Interviewer: The starting design is a 73-residue minibinder against an AIG1-type G domain-containing protein from Cyprinidae.

Target: MIIVLLGKSVSENSRVGNFILGRAAFDSEAPPDVVERVGGRLKDRHVIIINSPQLLQTNISDHQITQTVRECVSLSDPGPHVIVLLLEHEQCSTEEQERVEKLLDSFSERLFQHTMVLSTQEPTETNDILQEIIQKCSDRHFSLQRSSSPDDLLRAFEDIVKMNDGRHLDVGHFSRSS

Starting binder: QKFSRRELYRLKSKLNLFFYKKYGEYLQPDPGSEKAIEIRFENGQMLFKRKNPERLALVEKTYKEFLKKELAQ

Structure prediction before any mutation:
């Protein structure tokens, strides 16, 4: 199972990636513009994490986005099964919504079918912008709390894989026909 | 050649993919595995460490192959 983690914070992405793998696999001081590929296990399931803590930052150029997307695609070969958007209730803005929509539209029409939202903070108020993004992801949202188990998260990922008949996203290249 | 810290992180990720494509195995399986490898960045170089000499030899050979391909681009 190939999982792409998209976020805006190296420390938060590393914390989530390390929770998934059950070990200190990601360095919270790693350069934010570097996409990392790490293989391991979530429970008894073999997983590969493609970690990109920069793509949801609002201050990166279109050129940087394009280069980082190509790196995610290359490292996720033959294609991801799950895309995780790290978004927080209190910090989700219209700028982040526009970024998410641009990213999901630029890959393929099927990207939303493989995508879920993951939040790490308890909401104090409803965030309408975040709810719109979650709705576009077919209401796929996971709230990662201190009481959360790896089994609950694995179930969320397996549901996405099952809904797509075990298929990864086709993110890439035409074969020799192009 | 000396690589920056950023370059070493990128090389590690690309090596993880290259190794998986070549052998169908993780470069760094779970730490408790007999095939576990430690990766360190020292003096602009990627270094591999483990007690299993056959695994270490495979990883070092594969890294040299990978670097030849990567630097030729």
């Amino acid at each position: 199972m190939i999982i792409v983690l998209l976020g805006k914070s190296v420390s938060e992405n590393s914390r989530v990636g390390n929770f998934i793998l059950g070990r200190a696999a990601f360095d919270s001081e790693a350069p934010p513009d570097v996409v990392e590929r790490v293989g391991g296990r979530l429970k008894d399931r073999h997983v590969i994490i493609i970690n990109s803590p920069q793509l949801l930052q609002t201050n990166i150029s279109d050129h940087q986005i394009t280069q980082t997307v190509r790196e995610c695609v290359s490292l996720s070969d033959p294609g991801p099964h799950v895309i995780v958007l790290l978004l927080e209730h209190e910090q989700c803005s219209t700028e982040e919504q526009e970024r998410v929509e641009k990213l999901l539209d630029s890959f393929s029409e099927r990207l939303f079918q493989h995508t879920m939202v993951l939040s790490t903070q308890e909401p104090t108020e409803t965030n309408d912008i975040l709810q719109e993004i979650i709705q576009k992801c077919s209401d796929r949202h996971f709230s990662l709390q201190r009481s959360s188990s790896p089994d609950d998260l694995l179930r969320a990922f397996e549901d996405i894989v099952k809904m797509n008949d075990g298929r990864h996203l086709d993110v890439g290249h035409f074969s020799r026909s192009s | 050649q000396k690589f920056s810290r950023r370059e070493l992180y990128r090389l590690k990720s690309k090596l993880n993919l290259f190794f998986y494509k070549k052998y169908g195995e993780y470069l760094q399986p779970d730490p408790g595995s007999e095939k576990a490898i430690e990766i360190r960045f020292e003096n602009g170089q990627m270094l591999f460490k483990r007690k299993n000499p056959e695994r270490l030899a495979l990883v070092e050979k594969t890294y040299k192959e990978f670097l030849k391909k990567e630097l030729a681009q």

How does it sit?

Designer: Every structure and outcome here is predicted, with no binding measurements behind it. The binder's first helix lies across target loop and strand residues. Its Arg5, Arg6 and Arg10 form salt bridges with target Asp27, Asp33 and Glu71, while Tyr9 hydrogen-bonds to target Asp27 and Ser13 to the target backbone. Further along, binder Tyr20 rests on target Ile48, Lys21 pairs with target Asp77, and the following loop adds contacts.

Interviewer: What happens in the trial of Arg6Lys+Asn16Glu?

Designer: The modelled interface improves, so both swaps carry forward. Lys6 keeps the salt bridge to target Asp33 and also reaches target Pro31. Glu16 lies against target Arg37 as asparagine did, and its negative charge may suit that neighbour.

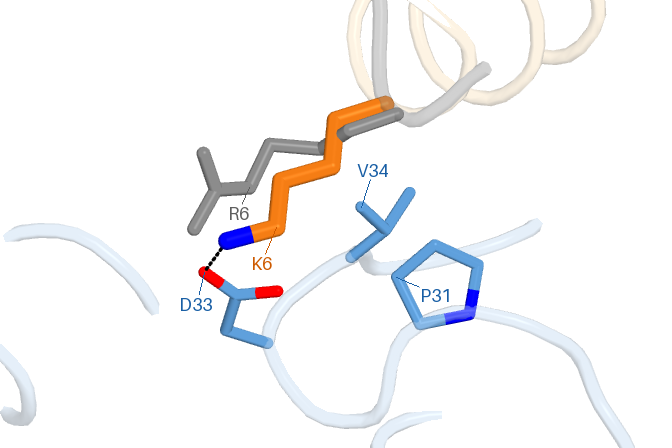
Arg6Lys beside target Pro31, Asp33 and Val34, with old side chains gray, new ones orange and target residues blue. Dashes in these pictures mark polar contacts in a single prediction; a bond that most other predictions lack is treated as absent in the text.

Interviewer: And Tyr26Pro+Arg50Ser, both in binder loops?

Designer: Again the modelled interface improves, making this the best design so far. Pro26 still touches target Gly39 and His46 but gives up tyrosine's hydrogen bonds, and position 50 has no lasting contact either way. The contacts don't explain the gain, though proline may stiffen the loop.

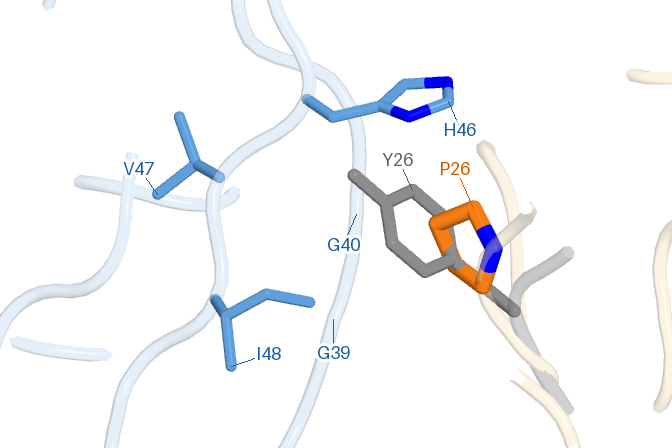
Tyr26Pro near target Gly39, Gly40, His46 and Ile48.

Interviewer: What about Tyr9Ala+Tyr20Arg?

Designer: The modelled interface deteriorates sharply, with no reliable placement for the binder. Tyr9 had bonded to target Asp27 and covered Ala30 and Pro31, while Tyr20 lay on target Ile48. Losing either ring could be responsible.

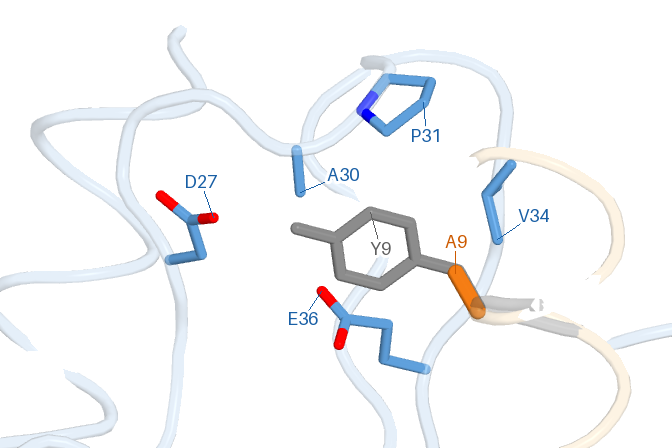
Tyr9Ala, overlaid on the earlier pose, near target Asp27, Ala30 and Pro31.

Interviewer: How does Ser13Glu+Leu17Gln fare?

Designer: It brings a large deterioration and no trustworthy pose. Ser13 sat against target Glu36, Arg37 and Leu75, where glutamate might be crowded or repelled. Gln17 also makes a hydrophobic contact with target Arg37 polar.

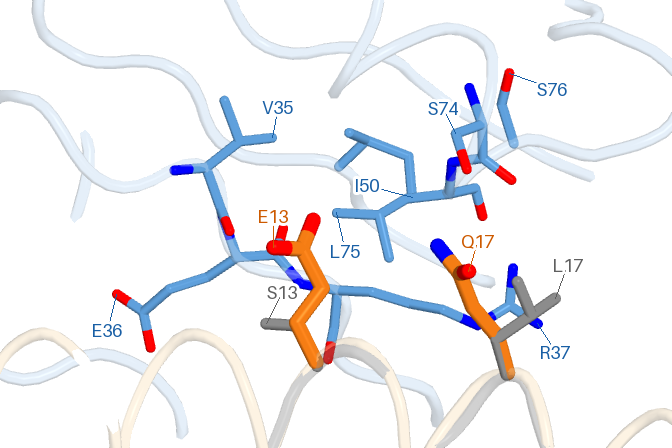
Ser13Glu+Leu17Gln, overlaid on the earlier pose, near target Glu36, Arg37 and Leu75.

Interviewer: And Arg5Ile+Ser13Tyr+Gln28Glu?

Designer: The modelled interface deteriorates severely, leaving the pose uncertain. Isoleucine cannot replace Arg5's salt bridge to target Asp27, and Gln28 had bonded to target Arg23 through its backbone. I suspect tyrosine's bulk in serine's place, but these swaps aren't separated.

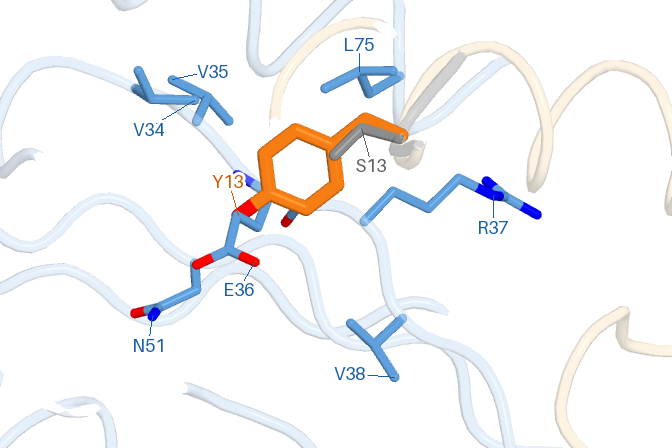
Ser13Tyr, overlaid on the earlier pose, near target Val35, Glu36, Arg37 and Leu75.

Interviewer: What does Glu16Asp+Leu17His do?

Designer: The modelled interface deteriorates, even though Asp16 gains a salt bridge to target Arg37 and His17 reaches target Leu75. Binder Pro26 loses touch with target His46, and histidine may suit this spot less than leucine.

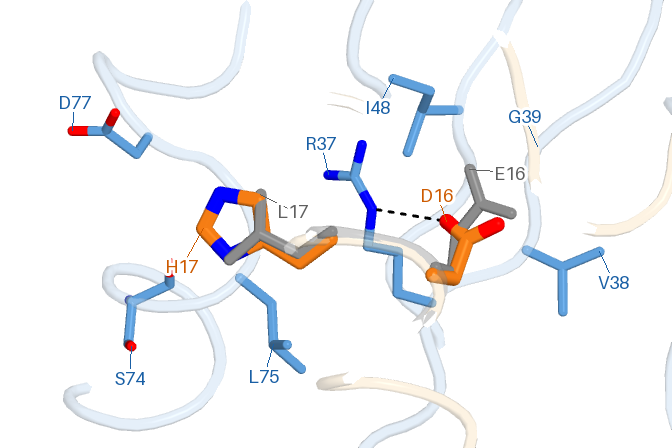
Glu16Asp+Leu17His near target Arg37 and Leu75.

Interviewer: Suppose it is Arg5Tyr+Glu16Asp?

Designer: That also makes the modelled interface deteriorate. Tyr5 drops the salt bridge to target Asp27. Asp16 again pairs with target Arg37 while binder Pro26 leaves target His46, so the shorter acid may tug the binder slightly out of place.

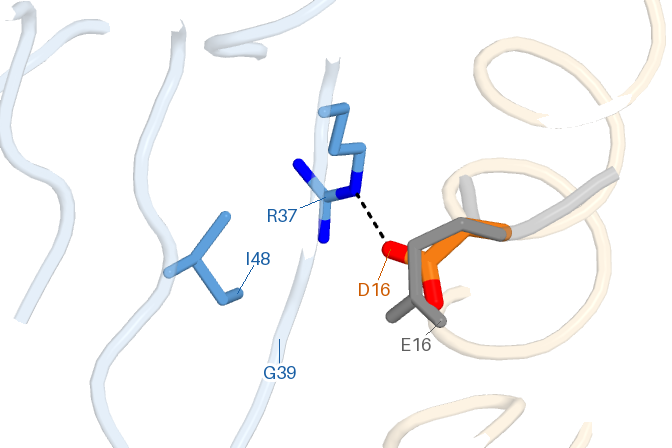
Glu16Asp near target Arg37, Gly39 and Ile48.

Interviewer: What comes of Arg10Ile+Asp30Tyr?

Designer: The modelled interface is essentially unchanged, and neither swap is kept. Ile10 leans on target Val34 as arginine did, suggesting that nonpolar contact can serve there. Position 30 only grazes target Arg41 with either side chain.

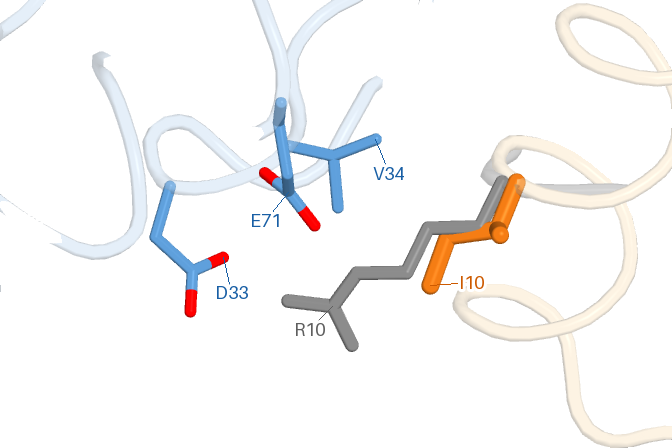
Arg10Ile near target Asp33, Val34 and Glu71.

Interviewer: And Leu17Ala+Pro26Tyr?

Designer: Here the modelled interface deteriorates. Tyr26 recovers hydrogen bonds to target Gly40, Val47 and His46, but binder Lys21 loses its salt bridge to target Asp77. Ala17 still meets target Arg37, with less surface to offer. Extra hydrogen bonds don't guarantee a better design.

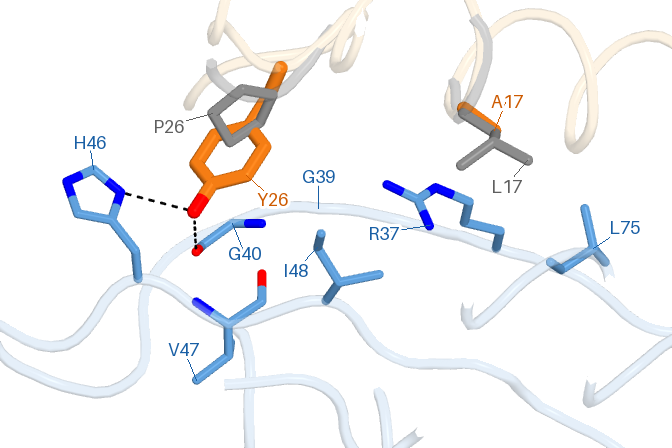
Leu17Ala+Pro26Tyr near target Arg37, Gly40, His46 and Val47.

Interviewer: How about Arg5Gln+Lys6Ala?

Designer: The modelled interface holds about level, and the best design so far stays. The salt bridges to target Asp27 and Asp33 disappear, and Ala6 only brushes target Pro31 and Val34. These charges near the helix's start seem dispensable, perhaps because water competes for them.

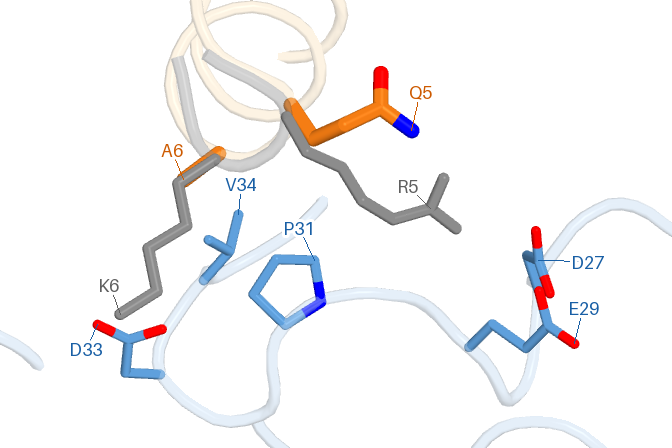
Arg5Gln+Lys6Ala near target Asp27, Pro31, Asp33 and Val34.

Interviewer: What does Arg10Gln+Ser13Thr give?

Designer: A deterioration of the modelled interface, which the contacts don't explain. Gln10 stays on target Val34, and Thr13 keeps serine's contacts while adding a hydrogen bond to the backbone of target Val35. Possibly even an extra methyl group is awkward here.

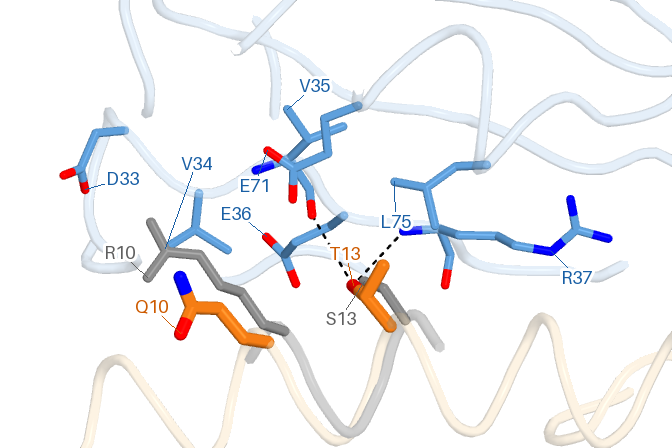
Arg10Gln+Ser13Thr near target Val34, Val35, Arg37 and Leu75.

Interviewer: And Tyr9Phe+Glu16Ala?

Designer: The modelled interface deteriorates. Phe9 preserves the ring's packing but lacks the hydroxyl that bonded to target Asp27, and Ala16 touches target Arg37 without a complementary charge. Either could matter, and the binder loop also loses contacts with target Gly39 and Arg23.

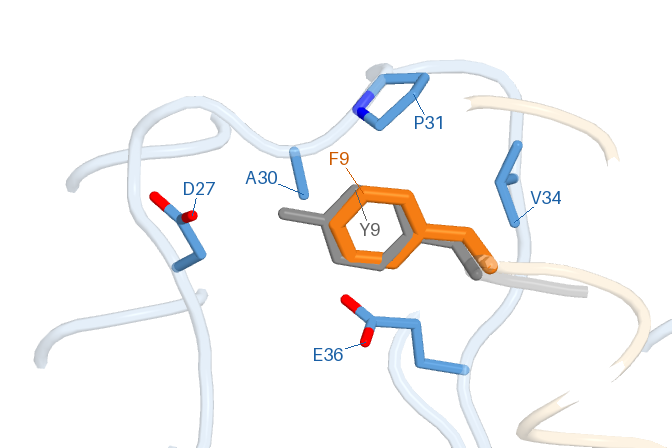
Tyr9Phe near target Asp27, Ala30, Pro31 and Glu36.

Interviewer: What about Glu25Arg+Gln28Leu in the loop?

Designer: With those, the modelled interface deteriorates. Glu25 only skimmed target His46, Arg25 finds no steady partner, and Leu28 retains the backbone bond to target Arg23. Such small contact changes leave the cause unclear.

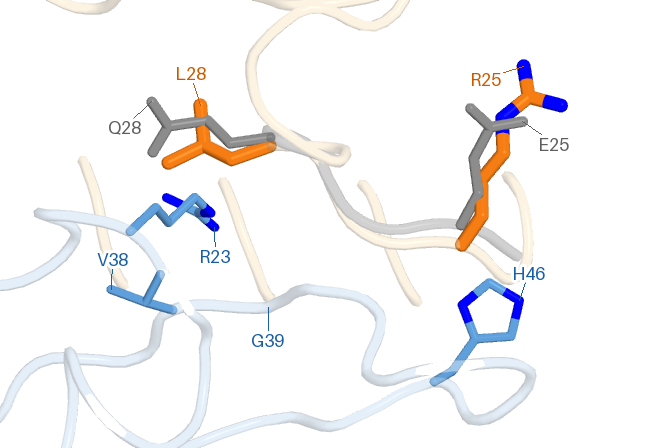
Glu25Arg+Gln28Leu near target Arg23 and His46.

Interviewer: How does Tyr9Met+Ser13Phe turn out?

Designer: The modelled interface deteriorates greatly, and the binder shifts. Met9 has no hydrogen bond to target Asp27. Phe13 loses the bond to target Arg37's backbone and sits against Val34, Val35, Glu71 and Leu75, as though its ring cannot fit where serine did.

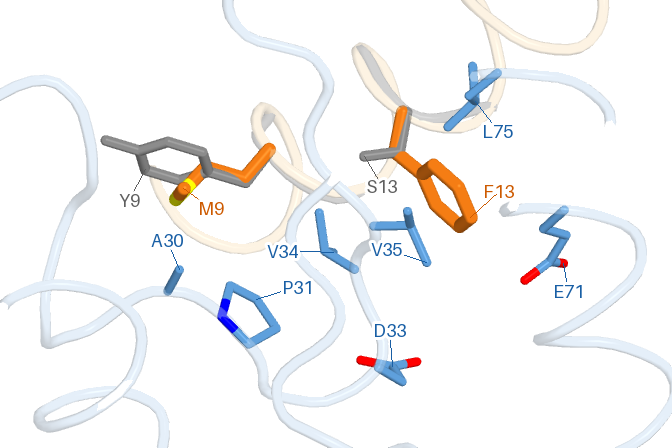
Tyr9Met+Ser13Phe near target Pro31, Val34 and Leu75, with the old binder overlaid on the new pose.

Interviewer: And Phe19Trp+Asp30Gly+Ser33Asp?

Designer: The modelled interface improves, and all three join the best design so far. Binder Asp33, where serine had no partner, forms a salt bridge with target Arg41. Gly30 grazes target Arg23, and its flexibility may help the loop settle: binder Gly24 and Pro29 gain backbone bonds to target His46 and Arg41. Binder Tyr20 also reaches target His46. Trp19, like phenylalanine, makes no steady contact, and no swap can be credited alone.

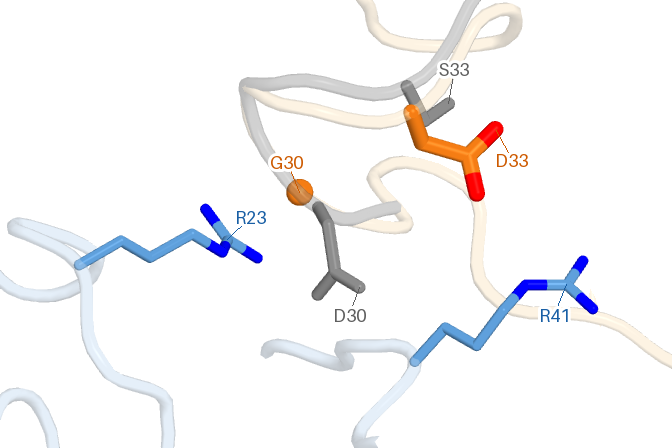
Asp30Gly+Ser33Asp near target Arg23 and Arg41.

Interviewer: What happens with Arg10His+Ser13Arg?

Designer: The modelled interface deteriorates markedly. His10 loses arginine's packing on target Val34 and its salt bridge to target Glu71. Arg13 takes over that bridge but loses the bond to target Arg37's backbone, and binder Tyr20 and Lys21 lose contacts too.

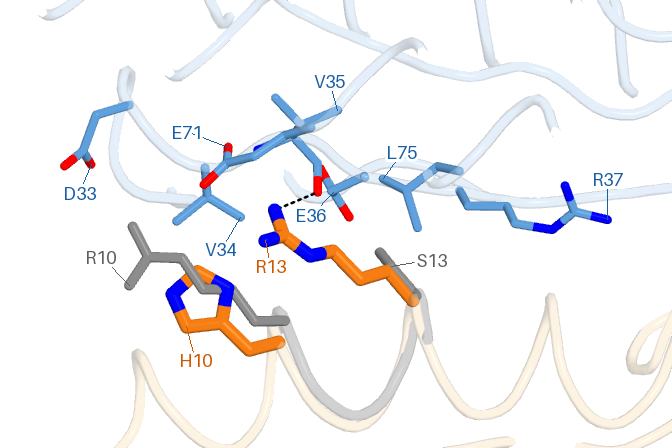
Arg10His+Ser13Arg near target Val34, Arg37, Glu71 and Leu75.

Interviewer: And Arg5Lys+Ser13Trp?

Designer: A steep deterioration follows, with no dependable pose. Lysine conserves the charge that faced target Asp27, so tryptophan crowding target Glu36, Arg37 and Leu75 is the likelier cause.

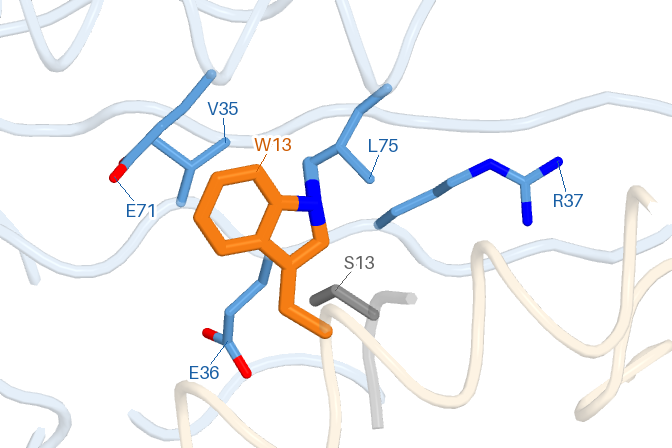
Ser13Trp, overlaid on the earlier pose, near target Glu36, Arg37 and Leu75.

Interviewer: Which design is best overall?

Designer: The one carrying Arg6Lys+Asn16Glu+Phe19Trp+Tyr26Pro+Asp30Gly+Ser33Asp+Arg50Ser. Its modelled interface is confidently predicted and greatly improved over the start.

Final binder: QKFSRKELYRLKSKLELFWYKKYGEPLQPGPGDEKAIEIRFENGQMLFKSKNPERLALVEKTYKEFLKKELAQ

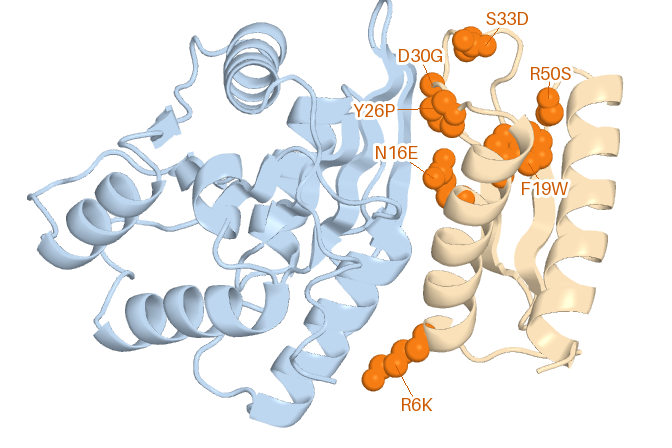
The final complex, with the target pale blue, the binder pale orange and side chains that differ from the start as orange spheres.

Interviewer: What does this target want from a binder?

Designer: The predictions favor a helix with a small serine at position 13, bonded to target Arg37's backbone. Around it they favor Tyr9 for its ring and its hydroxyl toward target Asp27, Glu16 and hydrophobic Leu17 against target Arg37, Tyr20 on target Ile48, and Lys21 opposite target Asp77. In the loop they favor Pro26, Gly30 and an acid at position 33 facing target Arg41. Binder positions 5 and 6 can do without their charges, and position 10 tolerates isoleucine.

They disfavor enlarging Ser13 above all, along with replacing Tyr9 or Leu17 and shortening Glu16. Since every swap came with others, these preferences remain inferences.